The target is a YokE-like PH domain-containing protein from Actinomycetes.

Target sequence: MPVSADVRERLRSYLDPDDEIRYVFPADVLMSAKPSVFVVVSRKAITVLSTSFRSRKVPRSILTQFPRMTVLGPVDTASTPHFTAAGITYEIDEEYVAVVNAADAELTSPQDFPRDPLPNL

Starting minibinder sequence: DPERRFPSAGAELAYLERILREAVRFLQRRGVDIDEEQALRFIRAIWLHERRDGIGFTRSAVVSLLLVYVERNADKIPRHLQQEAYDRALRIYD

The predicted pose of the binder on its target:
Amino acid sequence: MPVSADVRERLRSYLDPDDEIRYVFPADVLMSAKPSVFVVVSRKAITVLSTSFRSRKVPRSILTQFPRMTVLGPVDTASTPHFTAAGITYEIDEEYVAVVNAADAELTSPQDFPRDPLPNL
Amino acid sequence: DPERRFPSAGAELAYLERILREAVRFLQRRGVDIDEEQALRFIRAIWLHERRDGIGFTRSAVVSLLLVYVERNADKIPRHLQQEAYDRALRIYD
Repeated sequence: MPVSADVRERLRSYLDPDDEIRYVFPADVLMSAKPSVFVVVSRKAITVLSTSFRSRKVPRSILTQFPRMTVLGPVDTASTPHFTAAGITYEIDEEYVAVVNAADAELTSPQDFPRDPLPNL
Repeated sequence: DPERRFPSAGAELAYLERILREAVRFLQRRGVDIDEEQALRFIRAIWLHERRDGIGFTRSAVVSLLLVYVERNADKIPRHLQQEAYDRALRIYD
């Protein structure tokens, strides 16, 4: 299921005004008391935001941020899909494996990916 | 059904391109400004990246790539059309 427009709008408020969201997916951080996060891959960065205890749809605060050039995969799918970035392991639903892979593919083949919404040629 | 693997990489890609074209053409008929050729280049790049280890896809895994397209273009697509475009491509129930 695509992340809703309402959630995307809330997440955008945590990014620089001139940044642009490329991908969003929910994840659970292993070994965390508050595991539920959104991972936001934007033009400028990869931003990990905690969510509300009551609702995974309400972002609360930025937990960490990586340079956009950070490779997230490979995603290990032998069990619950997961990947490790900077020593932290994130579990994701299987439907988001392709999203993580797309974020990484964009680093190697950027010319094949859509540019910003409403681009000049 | 959704766990059946394709007989070849070419069959995977043909199926993926077909479901993407169906979703794109649905959106274009609703007035959404989408360049079909750019959408195809996008989906092929992801498909190629995921296939780099040589492991074939199930039908379900190929359909998941459409979620990626919808997410990447979410700002162009009216909210209620996003779900329908995704569902049309996911007619694995038929």

All structures and outcomes here are computed rather than measured, with each effect judged by comparing how predicted interfaces score.

## Candidate 1

We begin with three edits to the binder, I46->K + H49->F + E71->R. In helix 2, I46 rests against the target's F113 and H49 against its A105. In helix 3, E71 hydrogen-bonds to the backbone of target V24.

The candidate scores below the starting design. It has no reliable predicted pose, so we cannot read new contacts. A charge in a nonpolar patch or a lost hydrogen bond could be responsible, but we cannot separate the edits.

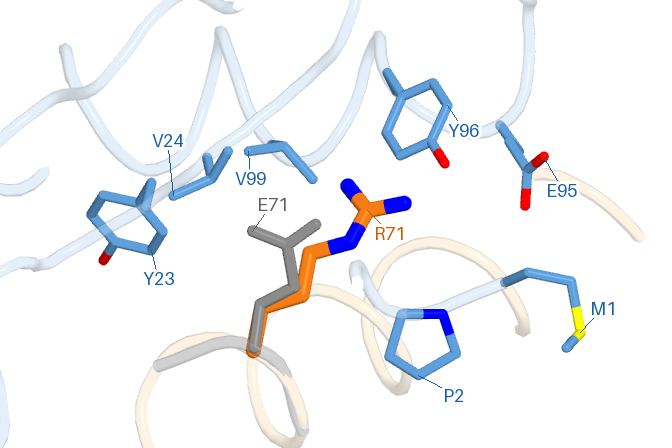
E71->R is laid onto the earlier pose near target Y23, V24 and Y96, with the old side chain gray, the new one orange and target residues blue. Only one of the repeated predictions is pictured each time, with dashes for its possible hydrogen bonds; the discussion ignores those that don't recur across predictions.

## Candidate 2

Next is F42->R, in helix 2, where the binder's phenylalanine lies against target P114.

Predicted affinity is lower than for the start, and the binder's placement is uncertain. Aromatic rings pair well with proline, and a flexible, charged arginine is probably a poor substitute.

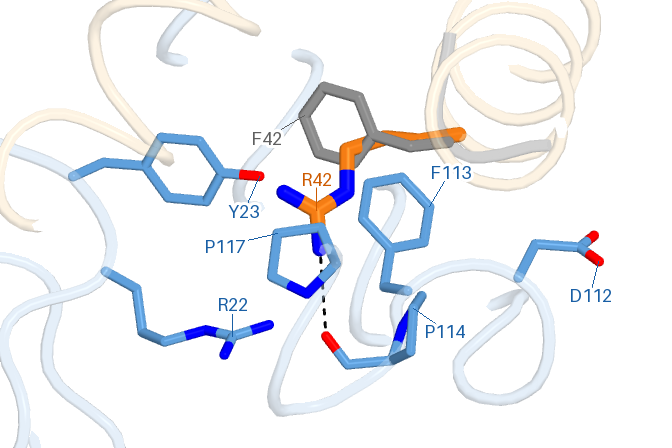
F42->R is shown with target D112, F113 and P114.

## Candidate 3

N73->D changes a helix 3 residue that has no consistent contact with the target.

Computed binding goes down relative to the start, and no dependable pose emerges. The contacts do not explain this result.

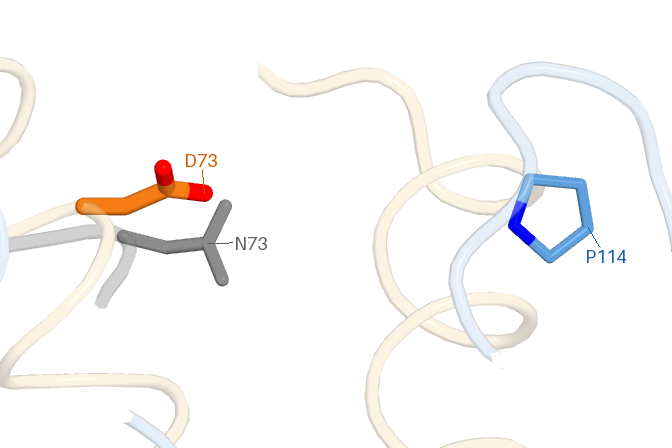
N73->D is shown with target P114.

## Candidate 4

Now consider its neighbour, with R72->W. The binder's arginine forms a salt bridge with target E106 and leans on target Y23 and R22, despite sharing a positive charge with R22.

This candidate is inferior to the start by the score and cannot be placed with confidence. Tryptophan offers plenty of surface but no charge, so the missing salt bridge is a plausible cause.

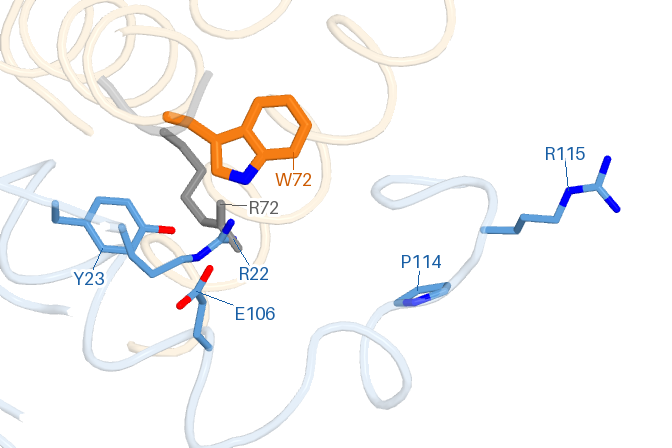
R72->W appears beside target R22, Y23 and E106.

## Candidate 5

R72->E reverses the charge at the same position, where arginine sits near both the target's positive R22 and its negative E106.

The edit is expected to reduce affinity compared with the start, and the pose is again unresolved. Glutamate might attract target R22, but repelling E106 probably costs more.

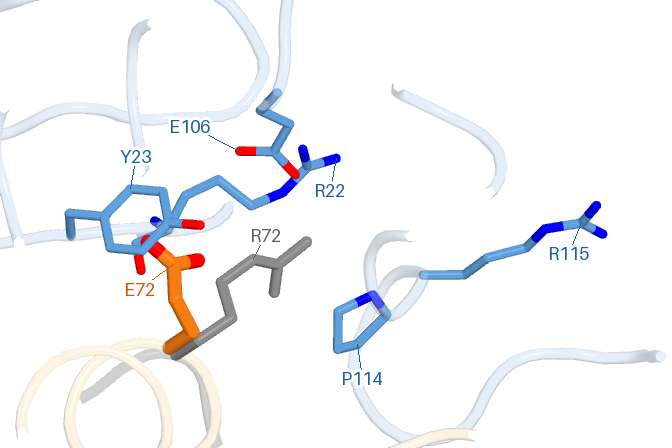
R72->E is laid onto the earlier pose, with target R22, Y23 and E106.

## Candidate 6

R72->A trims that arginine, with its contacts to target R22, Y23 and E106, to a methyl group.

It scores below the start, with no trustworthy pose. Aromatic, acidic and small replacements all fall short, which suggests that arginine's reach and positive charge outweigh any repulsion from target R22.

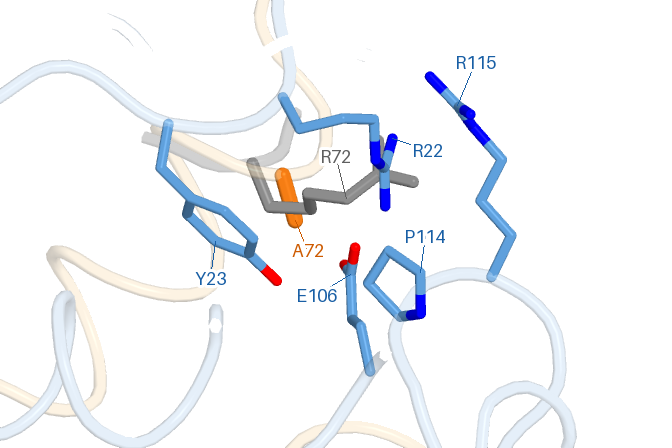
R72->A is shown among target R22, Y23 and E106.

## Candidate 7

Over in helix 4, Q83->P replaces a glutamine that touches the target's M1.

Predicted affinity is lower than for the start, and the binding arrangement is unclear. Proline lacks the backbone hydrogen that a helix uses for bonding, so it may disturb the helix as well as the contact.

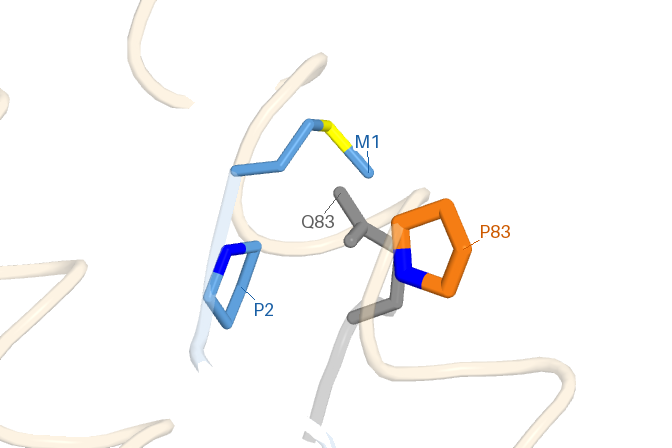
Q83->P is shown next to target M1 and P2.

## Candidate 8

Here we have H49->W + L67->A + N73->E. Binder H49 touches target A105, and N73 has no regular partner. L67, in helix 3, nestles among target P2, E95, Y96 and V99.

Computed binding goes down, so the start remains the best design so far. Shortening the leucine may leave a nonpolar site underfilled, but with three edits and no reliable pose, that is only a guess.

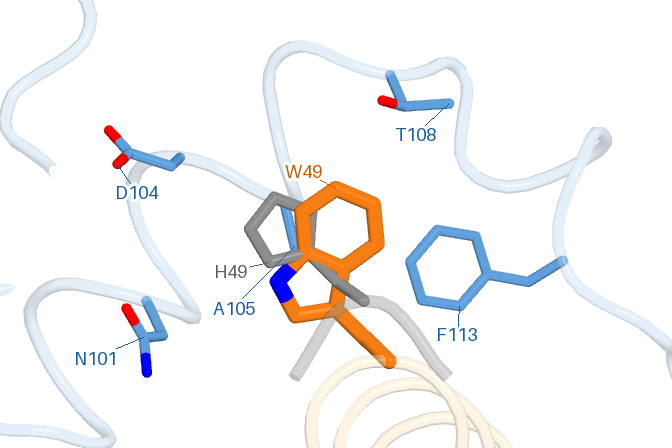
H49->W appears with target N101, D104, A105 and T108.

## Candidate 9

This candidate carries H49->R + D53->Q + R79->E. Binder H49 rests on target A105, while D53, further along helix 2, makes no lasting contact. In helix 4, R79 touches target A5 and forms a salt bridge with target D6.

It scores far above the start and becomes the best design so far, so all three edits carry forward.

R49 now stretches along target N101, D104 and A105 and hydrogen-bonds to T108. Binder Q53 hydrogen-bonds to target N101. Binder E79 meets target S4 and A5 and bonds to the backbone of A5, near the start of a helix, where exposed amide groups often welcome a negative charge. The binder's unchanged E50 also gains a bond to the backbone of target A98. This richer polar network probably explains the gain, though no single edit can take the credit.

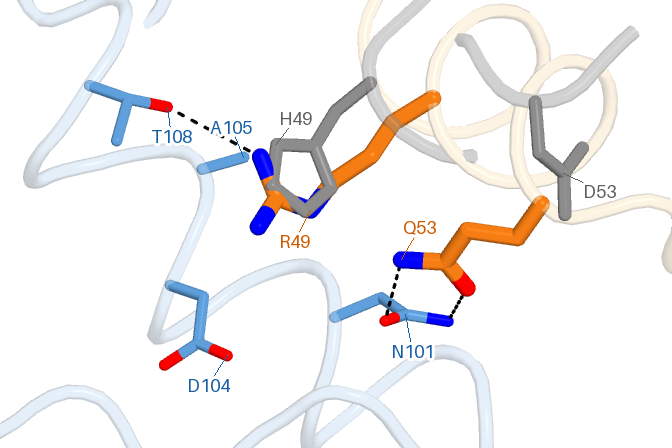
H49->R + D53->Q is shown against target N101, D104, A105 and T108.

## Candidate 10

L65->V + R72->G + A74->T puts three edits in helix 3. L65 touches target A98, and A74 touches target R8. Binder R72 rests on target Y23, pairs with E106 and bonds to the backbone of P114.

Predicted affinity is far lower than for candidate 9. The binder shifts: V65 loses steady contact, while G72 and T74 only graze target R22 and R8, respectively. The result fits the earlier losses at position 72, although all three new residues are also less comfortable in a helix.

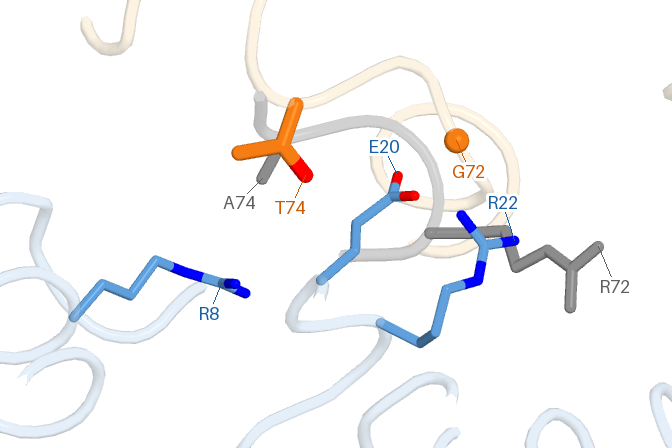
R72->G + A74->T is shown near target R8, E20 and R22, with the old binder laid onto the new pose.

## Candidate 11

Now take F42->W + E79->D + Q83->N. In the best design so far, F42 lies on target F113, E79 touches target S4 and bonds to the backbone of A5, and Q83 meets target M1.

By the score, this is inferior to candidate 9. W42 rests on target P114, D79 touches target A5 without the hydrogen bond, and N83 only brushes target M1 and P2. The two shortened side chains may lack reach, or the larger ring may fit less well.

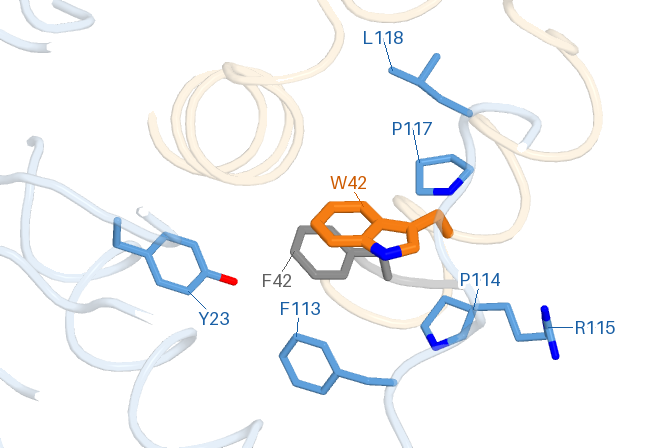
F42->W is shown with target Y23, F113 and P114.

## Candidate 12

I46->V removes one carbon from a helix 2 side chain that sits against target A102 and F113.

Computed binding goes up from candidate 9, and we keep the edit. V46 contacts target N101 and A102. Nearby, binder F42 gains target A102 and A105, and binder R41 reaches target F113. A smaller side chain that stays nonpolar may let helix 2 settle more snugly.

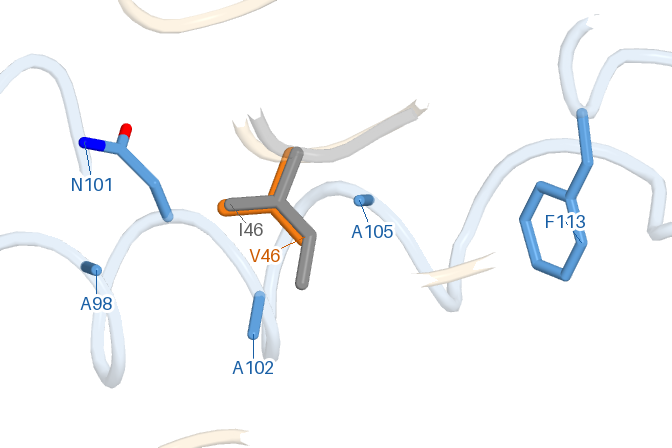
I46->V appears among target N101, A102, A105 and F113.

## Candidate 13

L67->F puts a ring where the binder's leucine contacts target M1, P2, Y96 and V99.

The candidate scores far below candidate 12. Phenylalanine touches the same residues, so its partners alone do not explain the drop. Elsewhere, binder R41 loses target F113 and binder F42 loses target A105, while binder W47 and L48 pick up target P117. Perhaps the ring is too bulky and nudges the rest of the interface.

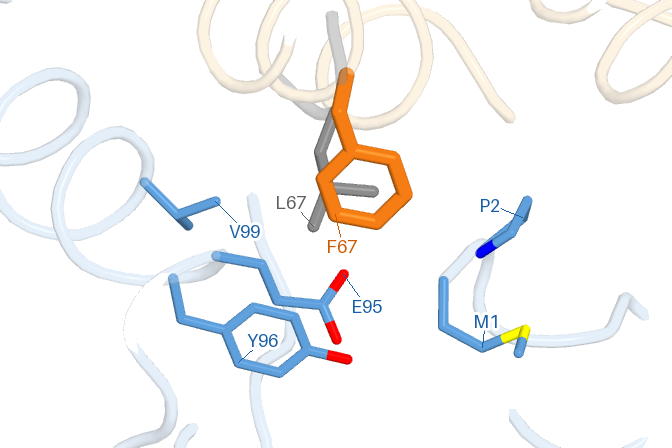
L67->F is shown among target M1, P2, Y96 and V99.

## Candidate 14

Next comes R44->K + L65->Q + A74->V. Binder R44, in helix 2, just brushes target P117, L65 rests on target A98, and A74 is in light contact with target R8.

Together they are expected to reduce affinity sharply relative to candidate 12. K44 has no stable partner, and Q65 scarcely reaches target A98. V74 does settle against target R8, and binder E71 gains a salt bridge there, so added contacts are no guarantee. Losing leucine's nonpolar contact is a plausible cost, but it is not tested alone.

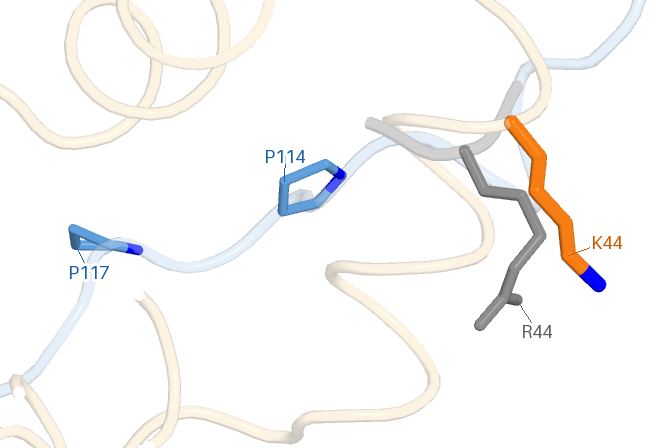
R44->K is shown near target P114 and P117.

## Candidate 15

V68->A shrinks a helix 3 residue that faces A98, V99 and A102 on a target helix.

Predicted affinity is higher than for candidate 12, making this the best design so far. A68 still touches target A98 and V99. Some helix 2 contacts are traded: binder F42 loses target A105 and E106, while binder Q38 bonds to the backbone of target D112 and touches P114, and binder R41 moves from target F113 to D112. As at position 46, less bulk may allow a better overall fit.

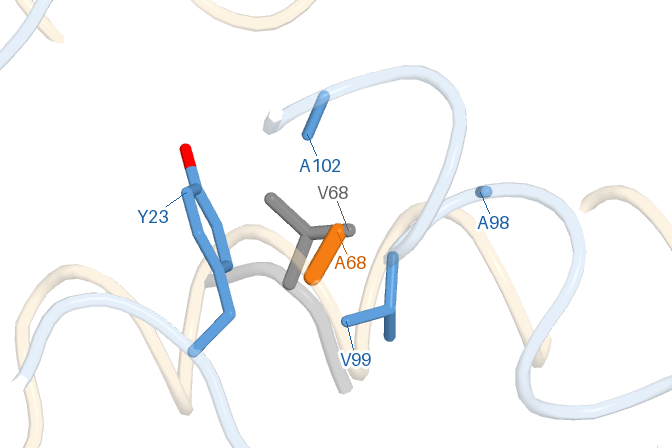
V68->A is shown facing target A98, V99 and A102.

## Candidate 16

Consider A45->H + E50->Y + Y86->R. In helix 2, A45 touches target F113, and E50 hydrogen-bonds to target N101 and the backbone of A98. In helix 4, Y86 skims target M1 and E95.

Computed binding goes down steeply from candidate 15. H45 still meets target F113, and R86 touches target P2. Y50 keeps a bond to target A98 and adds contact with V97, but loses the bond to N101. Binder Q38 and R41 also lose contacts with target D112. Larger residues on helix 2 may undo its close fit, though the blame cannot be assigned to one edit.

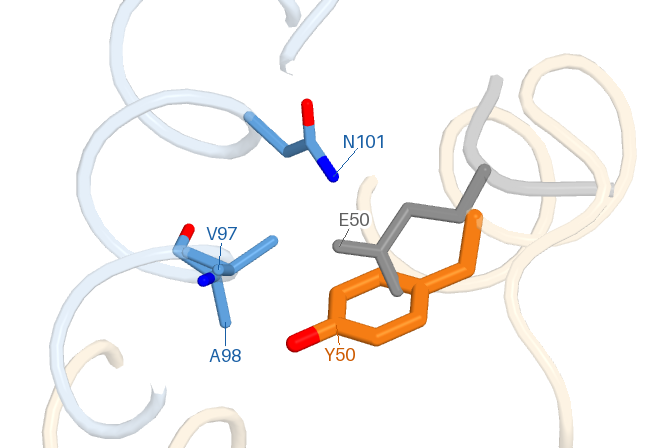
E50->Y appears beside target V97, A98 and N101.

## Candidate 17

Here the edits are L65->E + D75->G + E79->D. Binder L65 lies on target A98, D75 in helix 3 forms salt bridges with target R8 and R12, and E79 bonds to the backbone of target A5.

This scores far below candidate 15 and yields no convincing pose. Each edit has a possible cost: a charge at a nonpolar contact, the removal of salt bridges, and a shorter reach to the backbone.

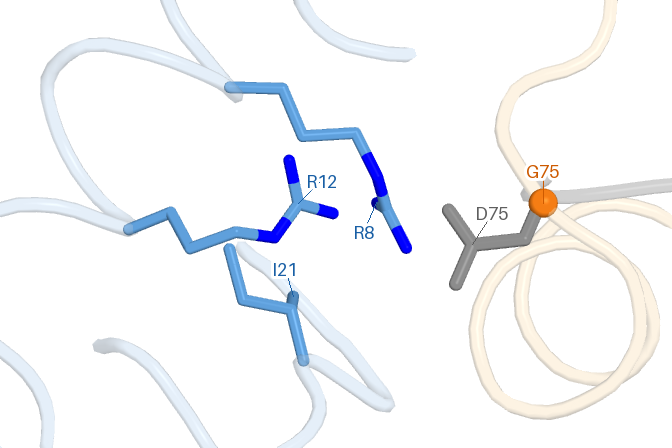
D75->G is laid onto the earlier pose, with target R8, R12 and I21.

## What the predictions favor

The best design overall is candidate 15, which carries I46->V + H49->R + D53->Q + V68->A + R79->E. It scores far above the start, and its interface is predicted with confidence.

Final sequence: DPERRFPSAGAELAYLERILREAVRFLQRRGVDIDEEQALRFIRAVWLRERRQGIGFTRSAVVSLLLAYVERNADKIPEHLQQEAYDRALRIYD

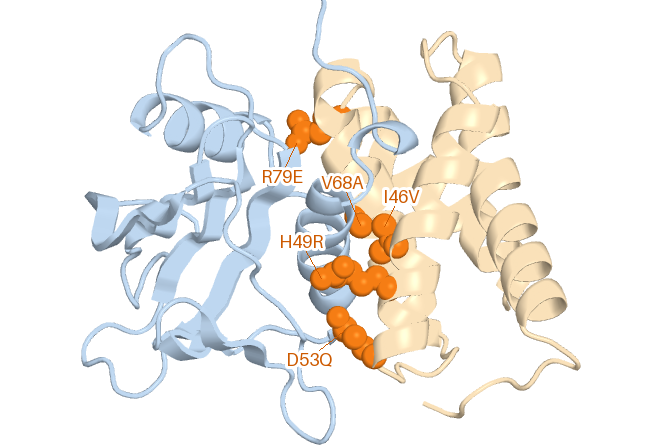
The whole final complex is shown with the target pale blue, the binder pale orange and the side chains that differ from the start as orange spheres.

So what does this target want? The predictions favor a closely fitted nonpolar core against its A98, V99 and A102 and the loop residues P2 and F113. On the binder, single edits support phenylalanine over arginine at 42, valine over isoleucine at 46, leucine over phenylalanine at 67 and alanine over valine at 68. Support for leucine at 65 comes only from combined edits.

Around that core, they favor polar side chains with the reach and charge to meet their partners. The clearest case is binder R72, which pairs with target E106. Combined edits also point to binder R49 near target D104, binder E50 and Q53 bonding to target N101, binder D75 pairing with target R8 and R12, and binder E71 and E79 reaching the target backbone at V24 and A5.

The predictions argue against adding bulk or charge to the core, replacing binder R72, and putting aspartate at 73 or proline at 83. They favor keeping the polar contacts intact around modestly sized nonpolar side chains.